Minibinder variants against SecB

The target is the protein-export protein SecB from Alphaproteobacteria, a chaperone that keeps proteins unfolded ahead of secretion. Its site combines helices bearing several charged side chains with loops that expose proline, leucine and isoleucine.

Target sequence: MDVQAKIITQFVRDLSFENPQGPMSFRAQTEKPEIKANIDVKATNQKDTNVFEIELNINIAAIQNEKSVYLIDLKYVGIFEIENLTDDIREPYLLVECPRLIFPFARRIIYDLHADGGLPPLLLDPVNFAKLYQQKKEAKEESIN

The binder has 90 residues and meets the site mainly through its second and third helices.

Starting binder sequence: NKLSSEELLAIFADEVEEYAKELKKRYDRVKNEGGSMEDFLVQMGAERYDLIVALAEKYKDDVSKDLEEFYDLEDKMNEIFFEIVKKALQ

Folding the sequences together gives this model.
């Protein structure tokens, strides 16, 4: 496989952090909030170029007594220049490999937000982008058929 | 008695070497019998994830939760995986 990807740039497109109680959300007298994380990946191509935009949309909610006690919404973007990308592997490369390459930087942002918010640290586990891609592809096929 | 990152990476490399033998057989079948290269790559991506998670679960007391150390370990595991697989598929 001769595909060569270069990250031209990376940036935060959108960030929302709602943390009204700060450290008080995690007082030791009760059960800790449950953390729910969701991630979605979107890819777009700049027409007639080998330049692609990969967007990670990460949503974190801390739930206690069925209420969110803090929320994070992050859209993190990588701009890639990709050589030798053939049509037969284009979609899985963009939606599996590329997000893997930029996810660690989004992970750091979320970790730093917890530190700055006075919250217990949260280091997101690796993401199975291949499974996300398969699930997304299966959902599309079911809605068409 | 806690394993170092270097020791964990060596264990991971051994597991990837074994995995790569089976992956090579599958790769040759796709090439020779006209299977989907897309499906092959997606399945390999899922299996790479499974190998990383399996190591992390088996050695969870040895895996650091420090941000820099965790990031470094994961990055090196991915490098090891692709290096071994690339060599095996040549």
């Amino acid at each position: 496989m001769d595909v060569q990807a270069k990250i031209i740039t990376q940036f935060v497109r959108d960030l929302s952090f709602e943390n009204p109680q700060g450290p008080m959300s995690f007082r030791a007298q009760t059960e800790k909030p449950e953390i729910k994380a969701n991630i979605d990946v979107k890819a777009t191509n700049q027409k007639d170029t080998n330049v692609f935009e990969i967007e990670l949309n990460i949503n974190i909610a801390a739930i206690q007594n069925e209420k969110s006690v803090y929320l994070i919404d992050l859209k993190y973007v990588g701009i890639f220049e990709i050589e030798n990308l053939t049509d037969d592997i284009r979609e899985p490369y963009l939606l599996v490999e590329c997000p893997r390459l930029i996810f660690p930087f989004a992970r750091r942002i979320i970790y730093d937000l917890h530190a700055d918010g006075g919250l217990p640290p949260l280091l997101l586990d690796p993401v199975n982008f291949a499974k996300l891609y398969q699930q997304k592809k299966e959902a599309k096929e079911e809605s068409i058929n | 008695n806690k394993l170092s990152s270097e020791e964990l990476l060596a264990i991971f490399a051994d597991e990837v070497e074994e995995y790569a033998k089976e992956l090579k057989k599958r790769y040759d079948r796709v090439k020779n019998e006209g299977g989907s290269m897309e499906d092959f790559l997606v399945q390999m991506g899922a299996e790479r994830y499974d190998l990383i998670v399996a190591l992390a679960e088996k050695y969870k007391d040895d895996v650091s939760k420090d941000l820099e150390e965790f990031y470094d370990l994961e990055d090196k595991m991915n490098e090891i995986f692709f290096e071994i697989v690339k060599k095996a598929l040549q």

All structures and binding effects described here are computed by a model, not measured. Each candidate is built on the working design, the best so far, and its swaps carry forward only if predicted binding improves.

1. E38F+L41I changes two residues on binder helix 2. E38 rests on target P92 near the like-charged E91, hydrogen-bonds to Y133 and forms a salt bridge with K137, while L41 touches target M1 and I89. For this pair, the model expects binding to fall sharply. It cannot place the binder reliably, so the new contacts are unknown. Lost polar bonds or poorly fitting replacements could be responsible, and neither swap can be singled out.

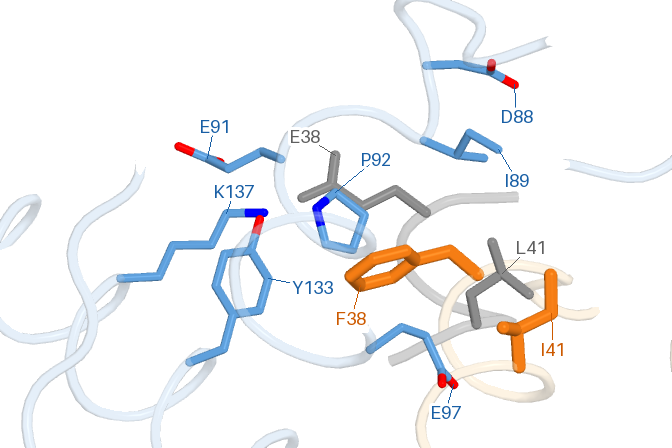
E38F+L41I near target I89, P92, Y133 and K137, with old side chains in gray, new ones in orange and target residues in blue. These views use one predicted model apiece and draw its polar contacts as dashes; some don't hold up in repeat predictions, and the text doesn't count them.

2. Y49Q+F70Y alters two aromatic residues. Y49 on helix 2 lies along target loop residues P126, V127 and N128, and F70 on helix 3 meets target R107, L123 and P126. Predicted affinity after these swaps stands far below that of the working design. No dependable complex emerges. Glutamine removes a broad ring and tyrosine adds a hydroxyl to a largely nonpolar contact, so either might disturb packing against the loop.

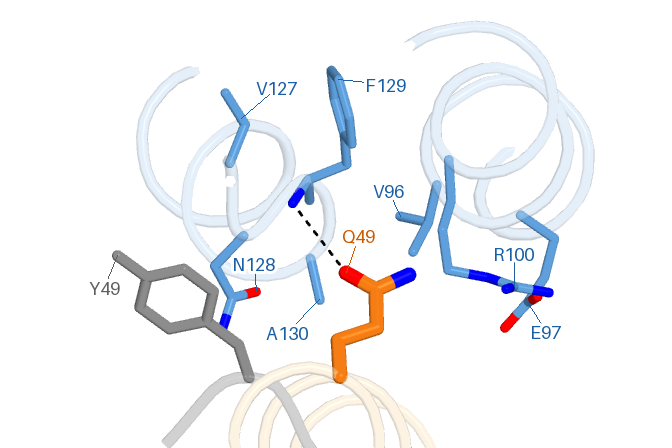
Y49Q beside target V127, N128, F129 and A130.

3. L41Y+L67I replaces two leucines, L41 against target M1 and I89, and L67 on helix 3 against target R108, Y111 and L123. Once both swaps are introduced, the design is predicted to become a much weaker binder. Its position on SecB is uncertain. A bulky ring at 41 and a shifted branch at 67 could each spoil a fit that leucine provides.

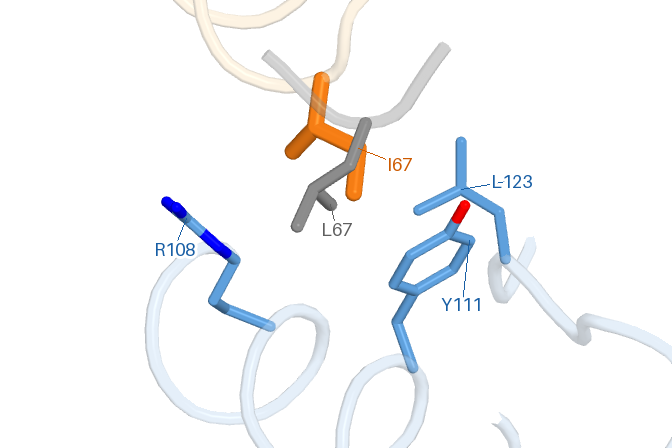
The L67I swap of this pair, with target R108, Y111 and L123.

4. L67I alone reshapes the side chain touching target R108, Y111 and L123 without changing its size. This variant should bind less tightly than the working design, according to the model. There is no trustworthy structure to inspect, but since the two residues are similarly hydrophobic, shape is the likely cause. The loss is smaller than in candidate 3, suggesting that L41Y adds its own penalty there.

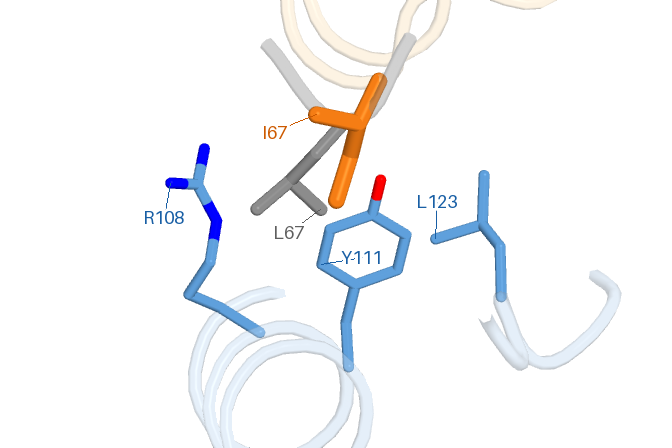
L67I among target R108, Y111 and L123.

5. E74R reverses a charge on helix 3, where E74 forms a salt bridge with target R107 and leans on P126. The swap pushes predicted binding steeply downward. The model settles on no clear arrangement. A plausible reason is that arginine puts a positive charge beside target R107, turning attraction into repulsion.

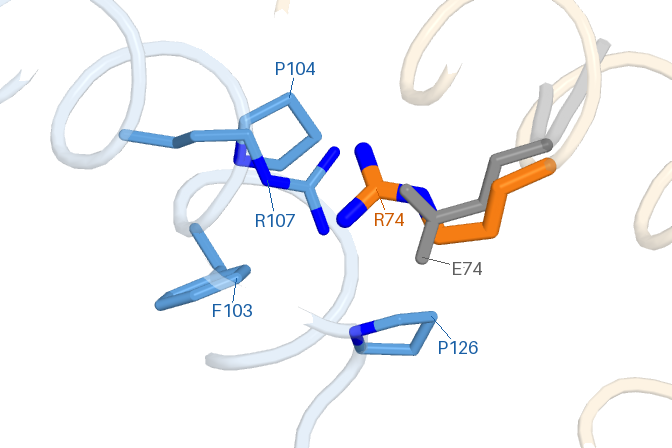
E74R overlaid on the working design's pose, near target P104, R107 and P126.

6. G45M adds a flexible, nonpolar side chain to helix 2, where glycine only grazes target A130. Computed binding with G45M holds about level, so glycine stays. M45 reaches target V96, binder Q43 hydrogen-bonds to target Q134, and binder A46 engages target N128 and K131. Meanwhile, binder M37, F70 and E74 lose their packing against target I89, R107 and P126, respectively. The gains and losses may simply cancel.

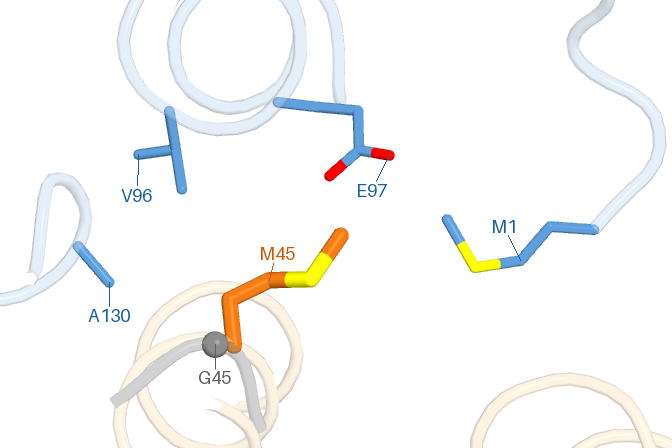
G45M with target V96, E97 and A130.

7. E74D shortens the acid that pairs with target R107 and touches P126, keeping its charge. For E74D, the model expects binding to drop a long way. It offers no reliable view of the new contacts. Taken with E74R, this suggests that negative charge alone is insufficient, and that glutamate's extra methylene is needed to reach the arginine or to lie against the proline.

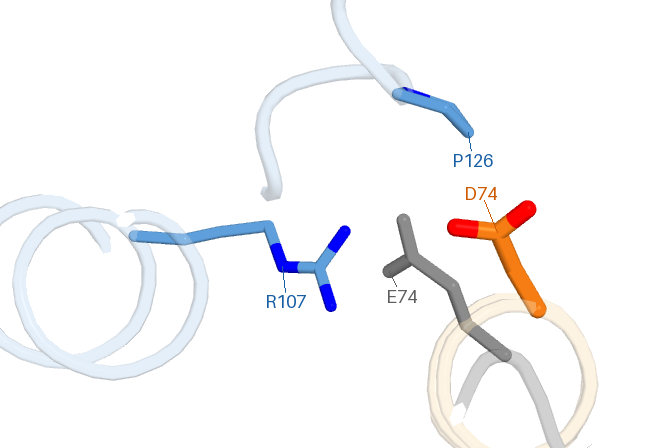
E74D next to target R107 and P126.

8. E38L+L67M edits both contact helices. E38 engages target P92, Y133 and K137, and L67 sits against target R108, Y111 and L123. Modelled affinity after the pair stands far below that of the working design. The binding geometry is unresolved. Leucine cannot make glutamate's polar bonds, and methionine is longer and more flexible than the leucine it replaces, but their effects cannot be separated.

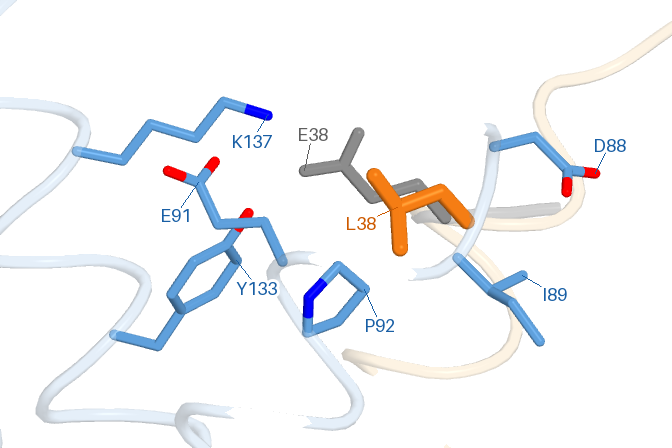
E38L superimposed on the working design's pose, with target E91, P92, Y133 and K137.

9. M37G+L41Y acts on adjacent turns of helix 2, where M37 touches target I89 and L41 touches target M1 and I89. With these swaps in place, the design becomes a weaker binder in the prediction. No well-defined complex is available. Glycine removes a nonpolar contact, and tyrosine may be too large for the space that leucine occupies, which would agree with candidate 3.

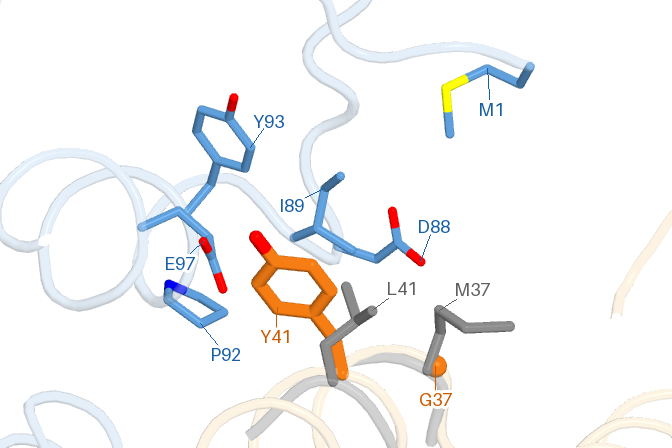
M37G+L41Y facing target M1, I89, P92 and Y93.

10. E38I+V42M changes two residues that both contact target P92 and Y133. E38 also pairs with target K137, and V42 touches target Q134. The variant is expected to bind far less tightly than the working design. Its placement is too uncertain to show why. Every sizeable hydrophobic residue tried at 38 accompanies a large loss, hinting at a poor fit there, though always alongside a second swap.

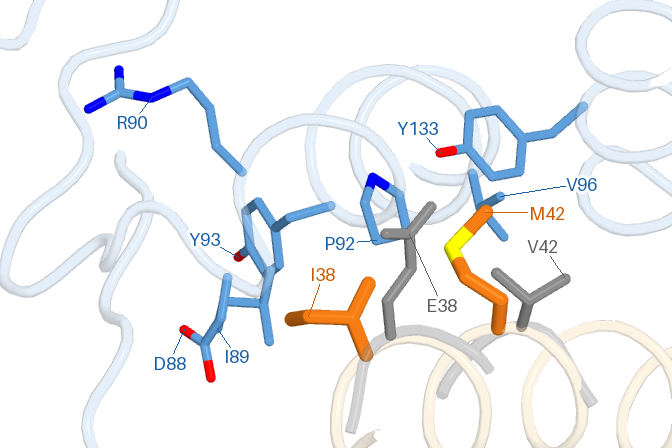
E38I+V42M laid over the working design's pose, near target I89, P92, V96 and Y133.

11. F82D puts a small acid on helix 3 in place of a ring that lies against target R100. This pushes predicted binding strongly upward, and the candidate becomes the working design. D82 forms a salt bridge with R100, which probably suits the arginine better than a nonpolar ring does. Elsewhere, binder Y27 and L89 gain contact with target M1, and binder Y71 with target L123. Binder F70 and N78 stop packing against target R107 and R100, respectively.

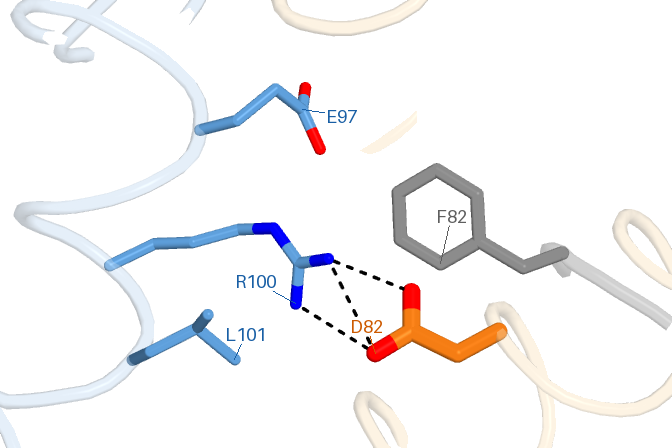
F82D alongside target E97, R100 and L101.

12. E38G+A56F removes one side chain from helix 2 and enlarges another. E38 contacts target P92, Y133 and K137 close to the acidic E91, while A56 has no consistent partner. Predicted binding with the pair improves greatly, and both swaps enter the working design. G38 only brushes target D88, I89 and P92, and F56 settles on target P126. Binder E68 gains a salt bridge to target R108, although binder R48 and D82 lose theirs to target E97 and R100. Relief of crowding or repulsion at 38 could explain the gain, as could the new ring contact.

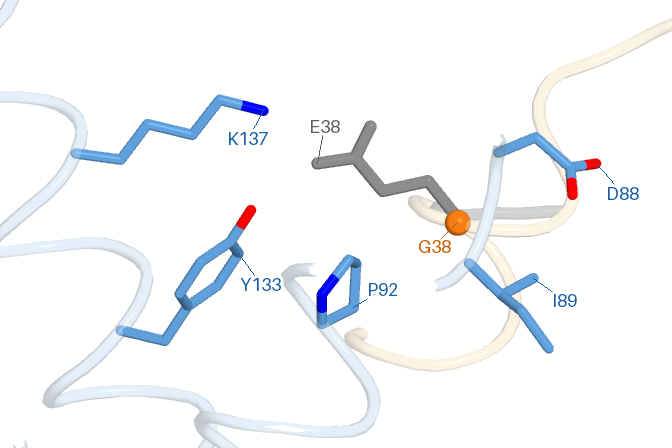
E38G near target D88, I89, P92, Y133 and K137.

13. D82Q substitutes a longer, neutral amide for the aspartate, which at this stage makes only glancing contact with target R100. For D82Q, the model expects binding to fall, so D82 stays. Q82 skims target E97 and R100. The contacts explain little, but attraction to the arginine may matter even without a steady salt bridge, which would fit aspartate outranking both glutamine and phenylalanine.

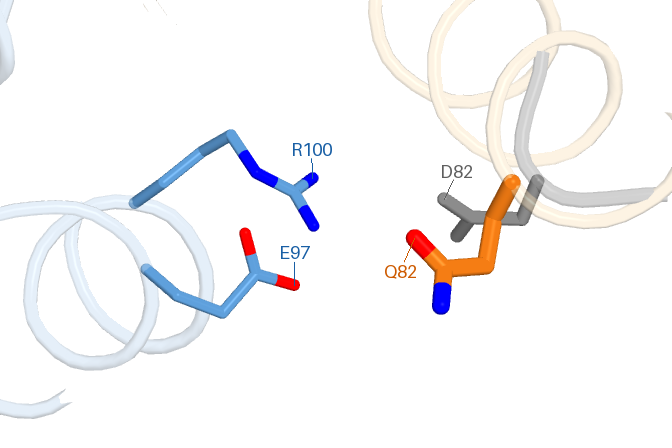
D82Q with target E97 and R100.

14. M37E+F56V replaces the methionine touching target M1 and I89 and the ring resting on target P126. Predicted affinity afterward stands about level with that of the working design, and neither swap is kept. V56 has no stable contact, and binder L41 leaves target I89. However, binder S36 and the backbone at E37 and G38 now hydrogen-bond to target D88. These bonds may offset the lost packing, or the ring at 56 may contribute little.

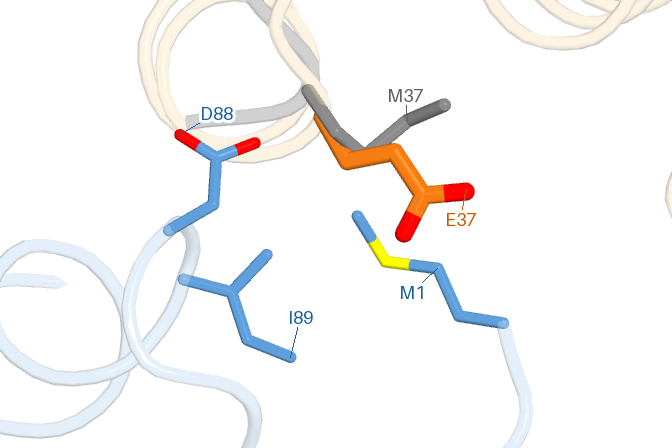
M37E beside target M1, D88 and I89.

15. G38N places a small, neutral, polar side chain where glycine lightly meets target D88, I89 and P92. Once it is introduced, the modelled binder is neither clearly tighter nor weaker, and G38 remains. N38 rests on target P92 and makes a backbone-to-backbone hydrogen bond with D88. Binder R48, Y71 and D75 gain polar contacts, while binder L41, V42 and N78 give up contacts. Position 38 apparently has room for a modest side chain.

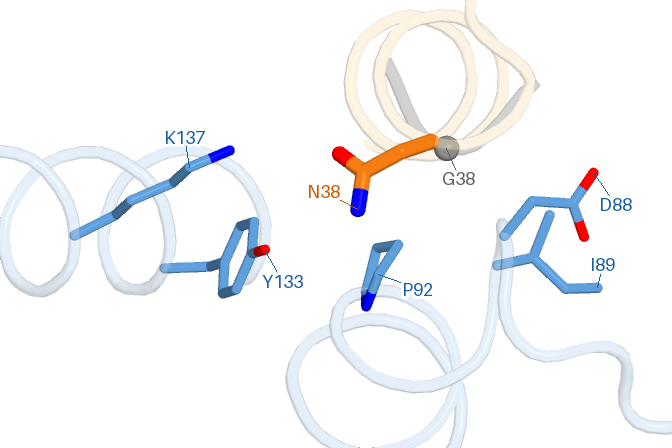
G38N among target D88, I89, P92 and Y133.

16. M37R+L67V brings a positive charge to the position touching target M1 and I89, and trims the leucine against target R108, Y111 and L123. By the model's estimate, this variant should bind more tightly than the working design, which it replaces. R37 forms a salt bridge with target D88 while still touching I89. V67 fits against target Y111, P121 and L123, and binder E68 gains a hydrogen bond and packing with target Y111. Either swap could supply the gain. Valine branches as isoleucine does, so its smaller size may be what distinguishes it from L67I.

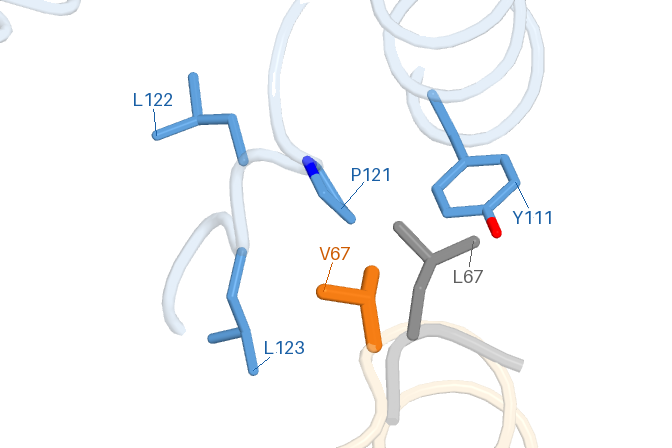
L67V with the two binders superimposed, beside target Y111, P121, L122 and L123.

17. R37M+I80V returns methionine to the position where arginine engages target D88 and I89, and shortens I80, a helix 3 residue with no regular target contact. The pair moves predicted binding essentially nowhere, so R37 and I80 stay. M37 lies against target M1 and I89, and V80 finds no partner. Unless I80V masks a loss, the salt bridge is dispensable, which points to L67V as the likelier source of the gain in candidate 16.

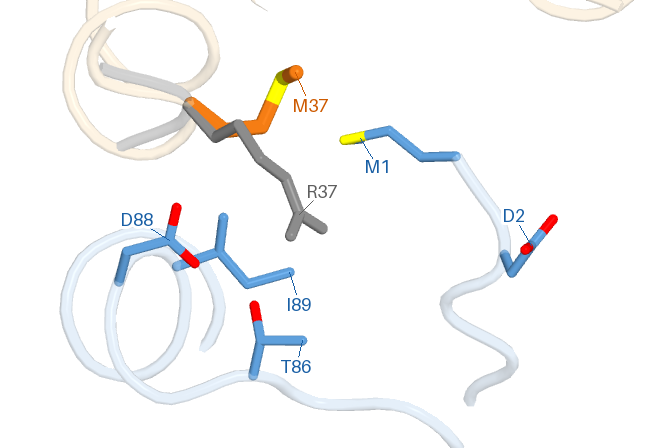
R37M near target M1, T86, D88 and I89.

18. F56Y+D75Q adds a hydroxyl to the ring on target P126 and neutralizes a helix 3 aspartate paired with target R107. Computed binding with these swaps worsens, and both are dropped. Y56 still meets the proline, but Q75 has no lasting contact. Binder Y27, V53 and V67 also lose contacts with target M1, P126 and P121, respectively. The missing salt bridge is the simplest explanation, though the hydroxyl may contribute.

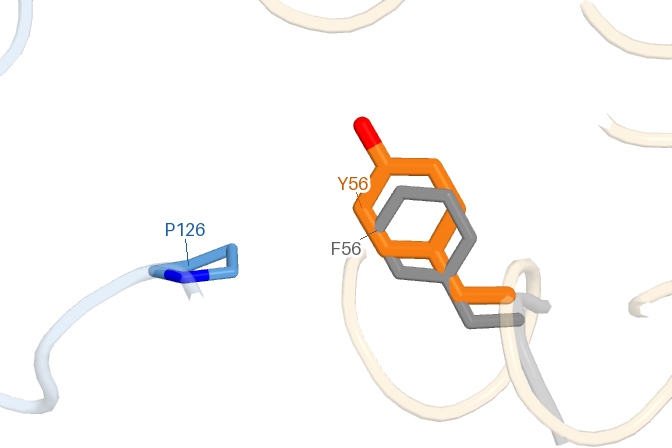
F56Y against target P126.

The best design overall is candidate 16, which carries M37R+E38G+A56F+L67V+F82D. It is predicted to bind far better than the starting design, and the model is confident of its interface.

Final binder sequence: NKLSSEELLAIFADEVEEYAKELKKRYDRVKNEGGSRGDFLVQMGAERYDLIVALFEKYKDDVSKDVEEFYDLEDKMNEIFDEIVKKALQ

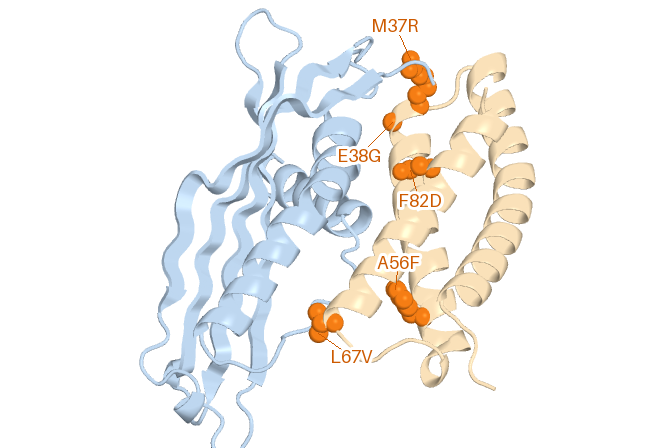
The whole final complex, with the target in pale blue, the binder in pale orange and side chains that differ from the start as orange spheres.

The predictions favor a binder that presents acids to SecB's arginines. On helix 3, D82 pairs with target R100, E74 and D75 with target R107, and E68 with target R108. Single swaps support glutamate at 74, where length seems to matter along with charge, and aspartate at 82.

Against the target loop from P121 to N128, the favored design uses nonpolar and aromatic side chains: Y49, V53, F56, F70, Y71 and a compact valine at 67. The ring at 56 may be replaceable. Near target I89 and P92, it keeps L41 and V42, and position 38 does about equally well with glycine or asparagine. Position 37 appears to accept arginine or methionine, and 45 glycine or methionine.

The predictions argue against shortening or reversing the acid at 74, removing the charge at 82, or placing isoleucine at 67. With less certainty, because the evidence comes from paired swaps, they also disfavor bulky hydrophobic residues at 38, tyrosine at 41, more polar residues at 49 and 70, and loss of the acid at 75.